Sequence changes in a minibinder against a PLAT domain-containing protein

The target was a PLAT domain-containing protein.

Target sequence: MAIEWSTHVNTDFYGQDGDYKDNTEKVEFKSGREIEYLKNSLPKKKHTVNLWLKDTGTAKVDGKTEFQHFLDWYETTAKSGTVPCNLTDIITGSGTKQYKVKVTGWTGLRHKEVSLELTEA

Starting binder sequence: GKKKVRLFKAKKSFVYDKDKKFVTIEYTETHKFLNGKKTIEFSLTLKGKLKKIKKKLKKAIKETKKLYGKNVLYFLENMLDILNQ

Structure prediction before any mutation:
């Protein structure tokens, strides 16, 4: 019983590699050349991706920002990641796969960079 | 398919020394499409006193809107927001 992604939220996922270091508001992400090699060598059921969501009062649809729409969808429709969602296959860029979507965090002010874990269902 | 999910890497560094009012911002973005070709698209380094960096950052945002990708633009706008808090 897969659900659909919110129509108010973009699907421009991207991968992110690197270490986070916090030193006086320092954030550092490193190149993931070795990580990409390991991804290609092993079967993967989980994928870590990021998504930019608008969160400014000047960009609302139906009274909510894109970020607010996402949180509503995530909590009410995706049941906080327990319900599989139809998405384009993130490895091939074509076709449909089912993923459980889990929010692992976000940062930013007007531009929310949301971290997601996509688990193949 | 219509749209492809691509993998890319971003190296981001933001250091604000509040005592010295000194900011260092570094950004590098490399895109990799699933067909394996690595591409380096953008690299930016800004260092200086807070007031000077705010001016440089506003200029970089304006230029980035003209030329290039949403990821670096959103990063720069977030950095300006943080510095304006």
């Amino acid at each position: 019983m897969a659900i659909e992604w919110s129509t108010h939220v973009n699907t421009d996922f991207y991968g992110q590699d690197g270490d986070y270091k916090d030193n006086t508001e320092k954030v550092e992400f490193k190149s993931g050349r070795e990580i990409e090699y390991l991804k290609n060598s092993l079967p993967k059921k989980k994928h870590t991706v990021n998504l930019w969501l608008k969160d400014t009062g000047t960009a609302k649809v139906d009274g909510k920002t894109e970020f607010q729409h996402f949180l509503d969808w995530y909590e009410t429709t995706a049941k906080s990641g327990t319900v599989p969602c139809n998405l384009t296959d993130i490895i091939t860029g074509s076709g449909t796969k089912q993923y459980k979507v889990k929010v692992t965090g976000w940062t930013g002010l007007r531009h929310k960079e949301v971290s997601l874990e996509l688990t193949e269902a | 398919g219509k749209k492809k999910v691509r993998l890319f890497k971003a190296k981001k560094s933001f250091v604000y020394d509040k005592d010295k009012k000194f900011v260092t911002i570094e950004y590098t973005e490399t895109h990799k499409f699933l067909n394996g070709k690595k591409t380096i698209e953008f690299s930016l380094t800004l260092k200086g006193k807070l007031k000077k960096i705010k001016k440089k950052l506003k200029k970089a945002i304006k230029e980035t809107k003209k030329l290039y990708g949403k990821n670096v633009l959103y990063f720069l706008e977030n950095m300006l927001d943080i510095l304006n808090q």

No experimental measurements were used, and all structures and effects on binding are computational predictions.

The predicted effect of K9L/K70R on binding was favorable. In the binder's first strand, K9 had rested against target D17, and L9 kept that contact while also reaching G15. In the second helix, R70 retained the salt bridge that K70 had made with target D12 and added packing and a hydrogen bond with target N10, as the broad guanidinium group of arginine allows. The binder settled into a new position, where its A10 met target Y14 and formed backbone hydrogen bonds with G15 and D17. Binder N71 and N78 lost their hydrogen bonds to target W52 and H111, respectively. Neither change could be credited alone, and both were carried forward as the working design.

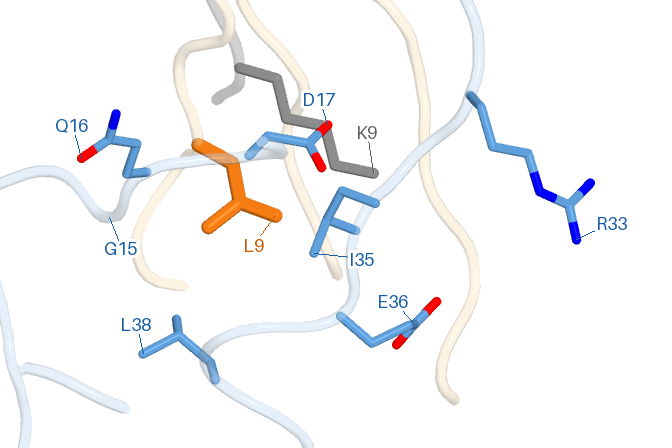
The K9L change near target G15, Q16 and D17, with the old side chain in gray, the new one in orange and target residues in blue. The close-ups each come from a single predicted structure, whose polar contacts are dashed; the text goes by what most predictions agree on, which may be fewer bonds.

Relative to the working design, K12L/E77Q was predicted to disfavor complex formation. Binder K12, in the first strand, had formed a hydrogen bond with target Y14 and a salt bridge with E113. Binder E77, in the second helix, had lain against target R110 and H111 and hydrogen-bonded to the latter. The variant could not be placed reliably on the target, so its contacts were unknown. Leucine cannot make the polar interactions of lysine, which may have contributed.

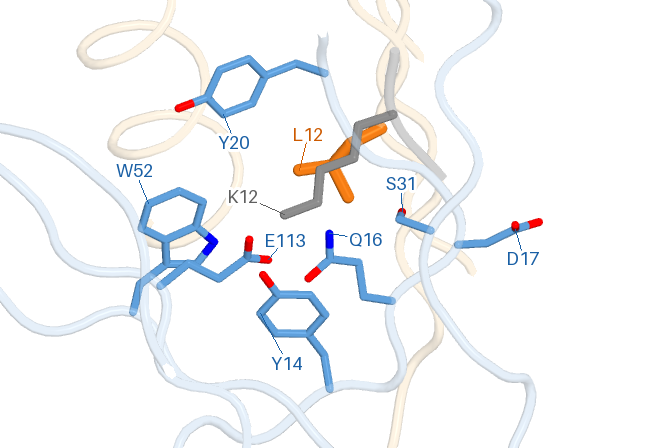
The K12L change, with target Y14, W52 and E113 among the surrounding residues.

The A10I/V15T/Y74R variant showed poorer predicted binding. In the first strand, I10 kept the contacts of alanine with target Y14 and G15 but lacked the backbone hydrogen bond to D17, while binder position 15 stayed out of the interface. In the second helix, Y74 had lain against target W52, K54 and H111, whereas R74 reached only W52 and H111. The binder also moved, breaking the salt bridge from its K38 to target D17. The cost could not be assigned to any single change.

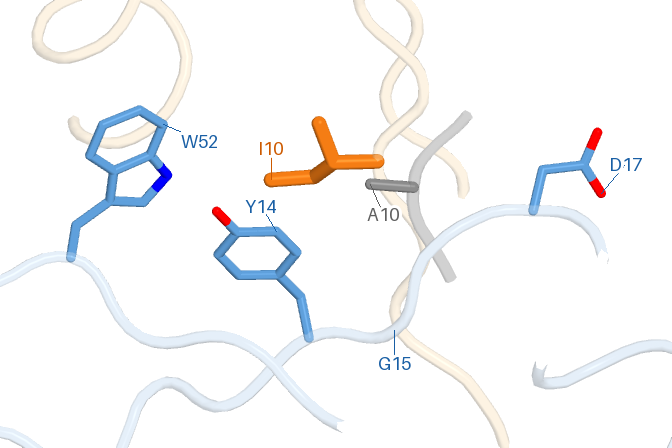
The A10I change beside target Y14, G15, D17 and W52.

With Y16L, modelled binding deteriorated relative to the working design. Neither tyrosine nor leucine at this first-strand position made lasting contact with the target. The binder nevertheless moved, and target D17 lost its interactions with binder L9, A10 and K38. The tyrosine may have helped hold the strand in place from within the binder.

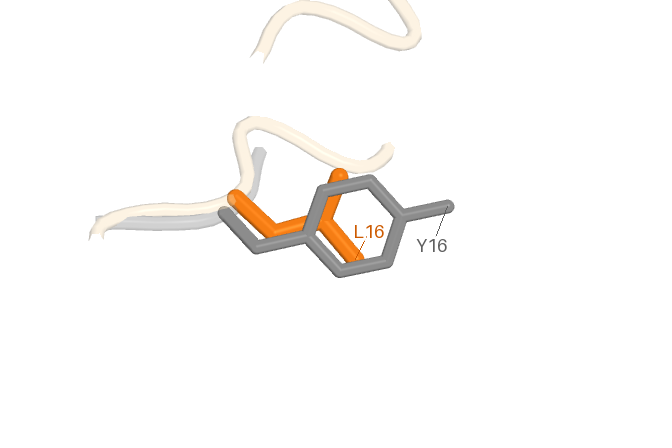
The Y16L change, with the old binder overlaid on the new pose and no target residue close enough to draw.

V15T/K32E/Y74R was predicted to give a poorer binder than the working design. Binder V15 and K32, in the first and second strands, had made no consistent contact with the target, so only Y74R directly altered the interface, replacing the ring that met target W52, K54 and H111. No dependable model of the complex emerged, leaving the cause unresolved.

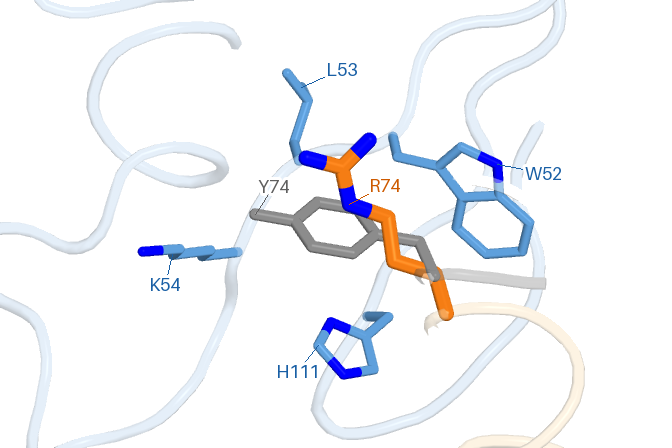
The Y74R change near target W52, L53, K54 and H111.

When R70H was made in the binder, predicted binding went down. Arginine had hydrogen-bonded to target N10 and paired with D12, whereas histidine found no stable partner, probably because it is shorter and mostly uncharged. In the altered pose, binder N71 and N78 regained their hydrogen bonds to target W52 and H111, but target D17 lost its bonds to binder A10 and K38.

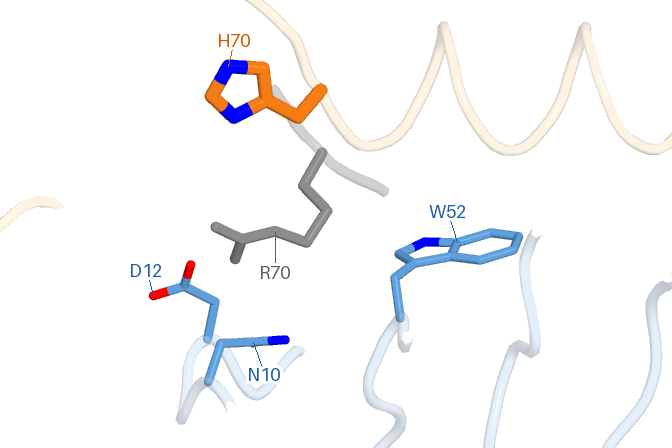
The R70H change with target N10, D12 and W52.

The computed effect of K11W on binding was detrimental. K11, in the first strand, had lain against target D17. Tryptophan instead contacted target K21, and binder F14 gained a contact with target F29. The added packing did not compensate, perhaps because a positive side chain better suited the neighborhood of the acidic D17.

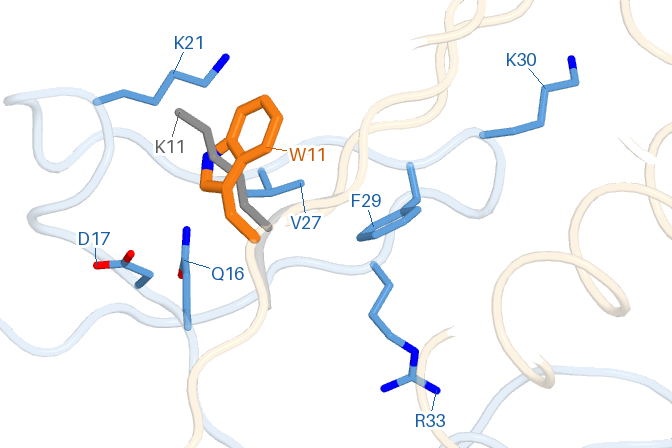
The K11W change, with target residues including D17, K21 and F29.

Compared with the working design, L7N seemed in the model to disfavor complex formation. Leucine in the first strand had rested on the ring of target Y14, while the polar asparagine only grazed Y14 and G15. The binder was repositioned, and its neighboring F8, L9 and A10 each lost an interaction with target Y14 or G15. This suggested that a hydrophobic side chain at position 7 helped seat that stretch of strand.

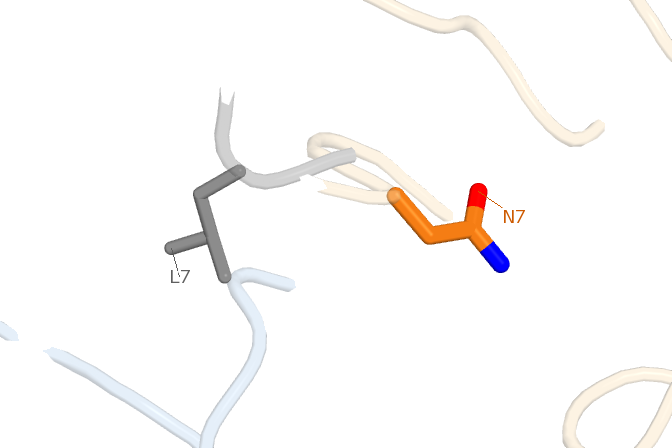
The L7N change, with the old binder superimposed on the new pose and no target residue within drawing range.

The Q85M variant showed weaker computed binding. The binder's terminal glutamine had packed against target L109, which methionine only brushed. The binder also shifted and lost the salt bridge between its K38 and target D17. A more hydrophobic side chain thus did not ensure closer packing, even opposite a leucine.

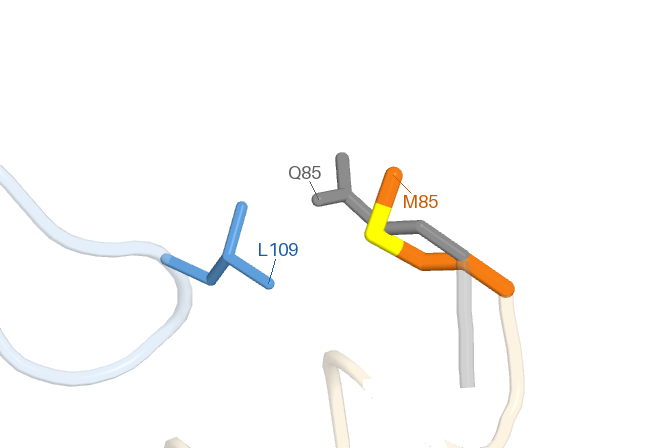
The Q85M change next to target L109.

For F8D, predicted binding fell below that of the working design. F8, in the first strand, had contacted target Y14 and made a backbone hydrogen bond with G15. Aspartate kept neither, and as the binder moved, its L9 and A10 also lost contacts with these target residues. Repulsion from the nearby target D12 was a plausible cause.

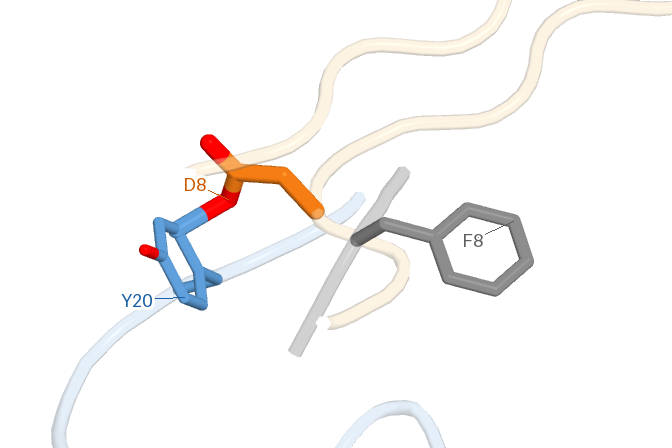
The F8D change and target Y20, with the old binder overlaid on the new pose.

F8L was also expected to make a poorer binder than the working design. Although hydrophobic, leucine preserved neither the contact with target Y14 nor the backbone bond to G15. Farther away, binder D81 and Q85 lost their packing against target L109. Hydrophobicity alone was apparently not what position 8 required.

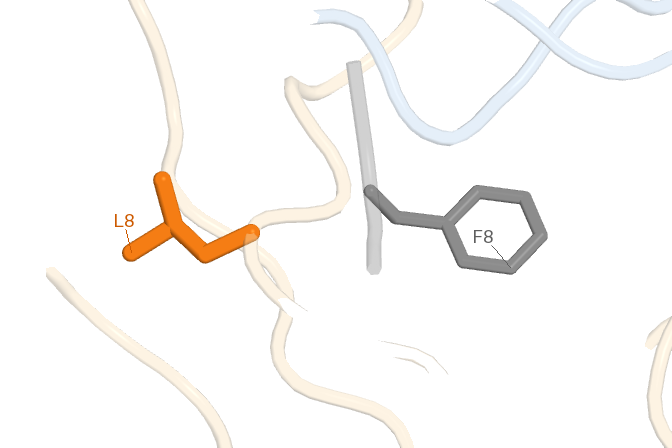
The F8L change, with the old binder laid over the new pose and no target residue near enough to show.

When F8K was introduced, predicted binding went up. Lysine kept both the contact with target Y14 and the backbone hydrogen bond to G15, and added a salt bridge with target D12. Binder R70 gave up its own salt bridge to D12 and came to lie against target W52. Lysine probably succeeded where aspartate and leucine had not because its long aliphatic stem could stand in for the ring while its positive tip reached the carboxylate. F8K joined K9L/K70R in the working design.

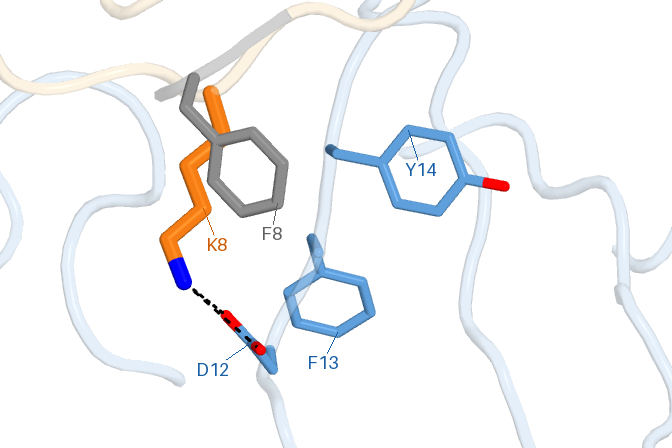
The F8K change beside target D12, F13 and Y14.

The predicted effect of A10F/K12R/K38R was strongly detrimental. F10 retained the contacts of alanine with target Y14, G15 and D17, and R38, in the third strand, still paired with D17. R12 kept the salt bridge to target E113 but lost the hydrogen bond to Y14, while binder R70 gained one to target N10. These modest differences did not explain so large a decline. Crowding by the phenylalanine was possible, but that change was not tested alone.

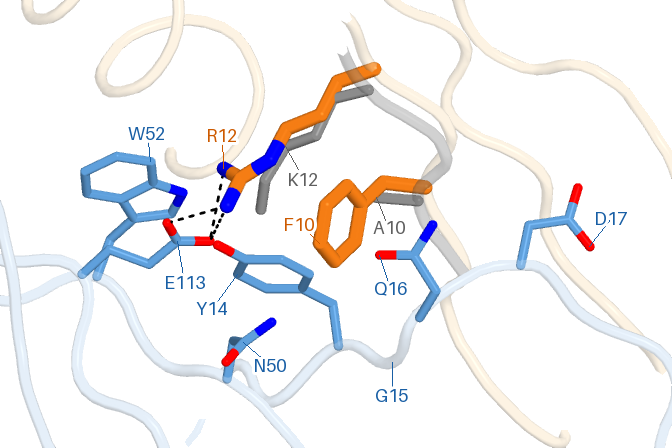
The A10F and K12R changes, with target residues including Y14, G15, D17 and E113.

Relative to the working design, K4F appeared to disfavor the modelled complex. Lysine, in the loop before the first strand, had made only glancing contact with target T92, and phenylalanine made similarly faint contact with I91 and T92. The contacts offered no clear reason for the decline.

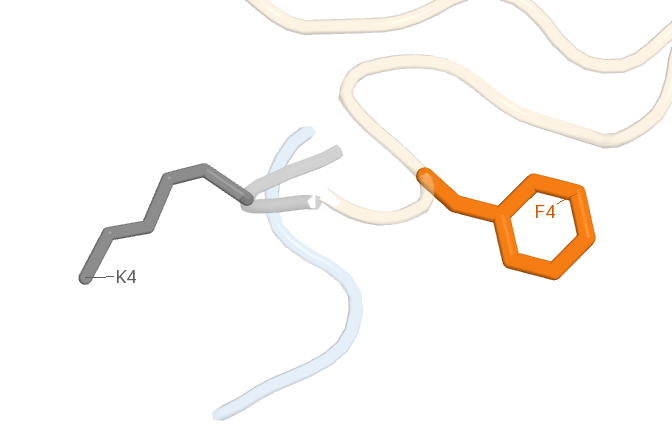
The K4F change, with the old binder superimposed on the new pose and no target residue close enough to draw.

The F33N/L73I variant showed essentially unchanged predicted binding. Neither position 33 in the second strand nor position 73 in the second helix engaged the target consistently, before or after the changes. The working design was kept as it was.

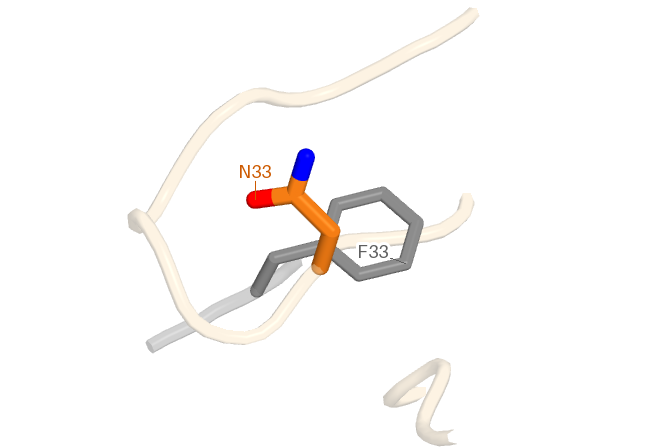
The F33N change, with no target residue within drawing range.

With A10I/Y74R/N78D, computed binding deteriorated sharply. This time I10 kept all the contacts of alanine, but R74 again failed to reach target K54. In the second helix, N78 had lain against target W52, whereas D78 contacted H111. Binder N71 gained a hydrogen bond to target D12, but binder R70, D81 and Q85 lost packing with target W52, R110 and L109, respectively. The pattern suggested a loosening along the helix, although no single change was isolated.

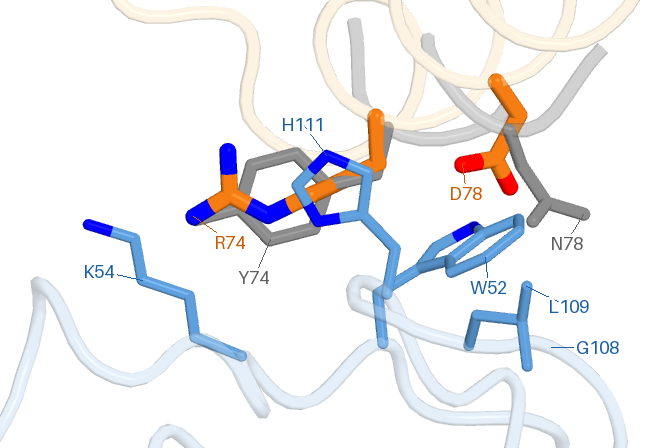
The Y74R and N78D changes near target W52, K54, L109 and H111.

K11H/Y74N was likely, by prediction, a poorer binder than the working design. H11 rested against target D17, which K11 by then only skimmed. N74 kept contact with target W52 and H111 but not K54, and binder R70 came away from W52. Every variant that replaced Y74 had fared worse, suggesting that its large ring suited this surface, though each had carried other changes too.

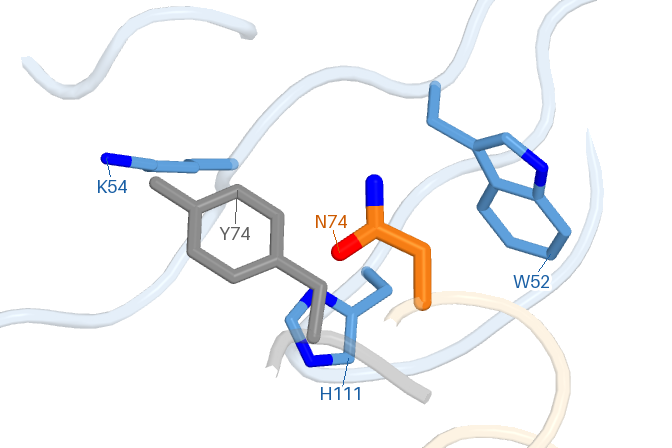
The Y74N change with target W52, K54 and H111.

When H31Q/K66D/L73I was made, predicted binding rose. These positions lay in the second strand, first helix and second helix, respectively, and none held a lasting contact with the target before or after. Elsewhere, binder R70 regained its hydrogen bond to target N10 and its salt bridge with D12, while binder K8 lost its packing against target Y14. The benefit was presumably indirect. L73I had also appeared in a neutral variant, but the individual contributions remained unknown, and all three changes were carried forward.

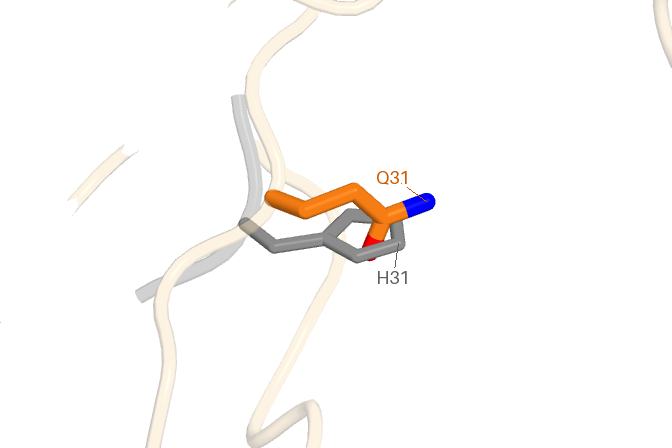
The H31Q change, with no target residue near enough to show.

The best design overall combined F8K/K9L/H31Q/K66D/K70R/L73I. It was predicted to bind far better than the starting design, and its interface was modelled with confidence.

Final binder sequence: GKKKVRLKLAKKSFVYDKDKKFVTIEYTETQKFLNGKKTIEFSLTLKGKLKKIKKKLKKAIKETKDLYGRNVIYFLENMLDILNQ

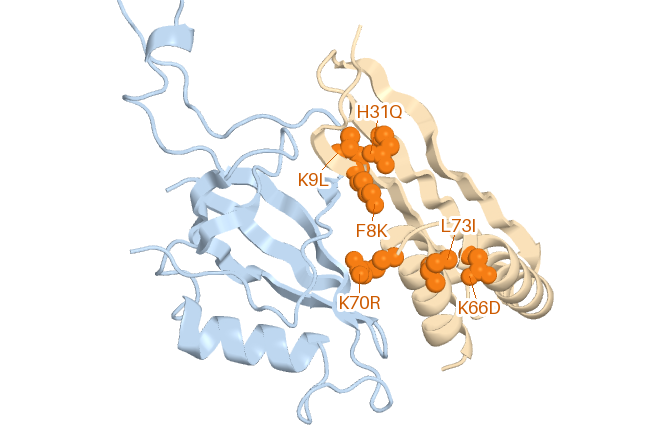
The whole final complex, with the target in pale blue, the binder in pale orange and the side chains that differ from the start as orange spheres.

Taken together, the predictions favored a binder whose first strand paired, through the backbone of positions 8 and 10, with target G15 and D17. Along that strand they favored a hydrophobic L7 against target Y14 and a long, positive lysine at position 8, although its salt bridge to target D12 was not among the final contacts. The best design also had leucine at 9, a small alanine at 10, K12 bonded to target Y14 and E113, and K38 paired with target D17, but these positions were varied only in combinations.

On the second helix, the predictions favored arginine at 70, long enough to reach target N10 and D12, and apparently an aromatic Y74 against target W52 and H111. Polar N71 and N78 at target W52, acidic E77 and D81 at target H111 and R110, and the terminal Q85 at target L109 completed the interface. The predictions argued against asparagine at binder position 7, aspartate or leucine at 8, histidine at 70 and leucine at 16, and against the more hydrophobic side chains tried at 4, 11 and 85.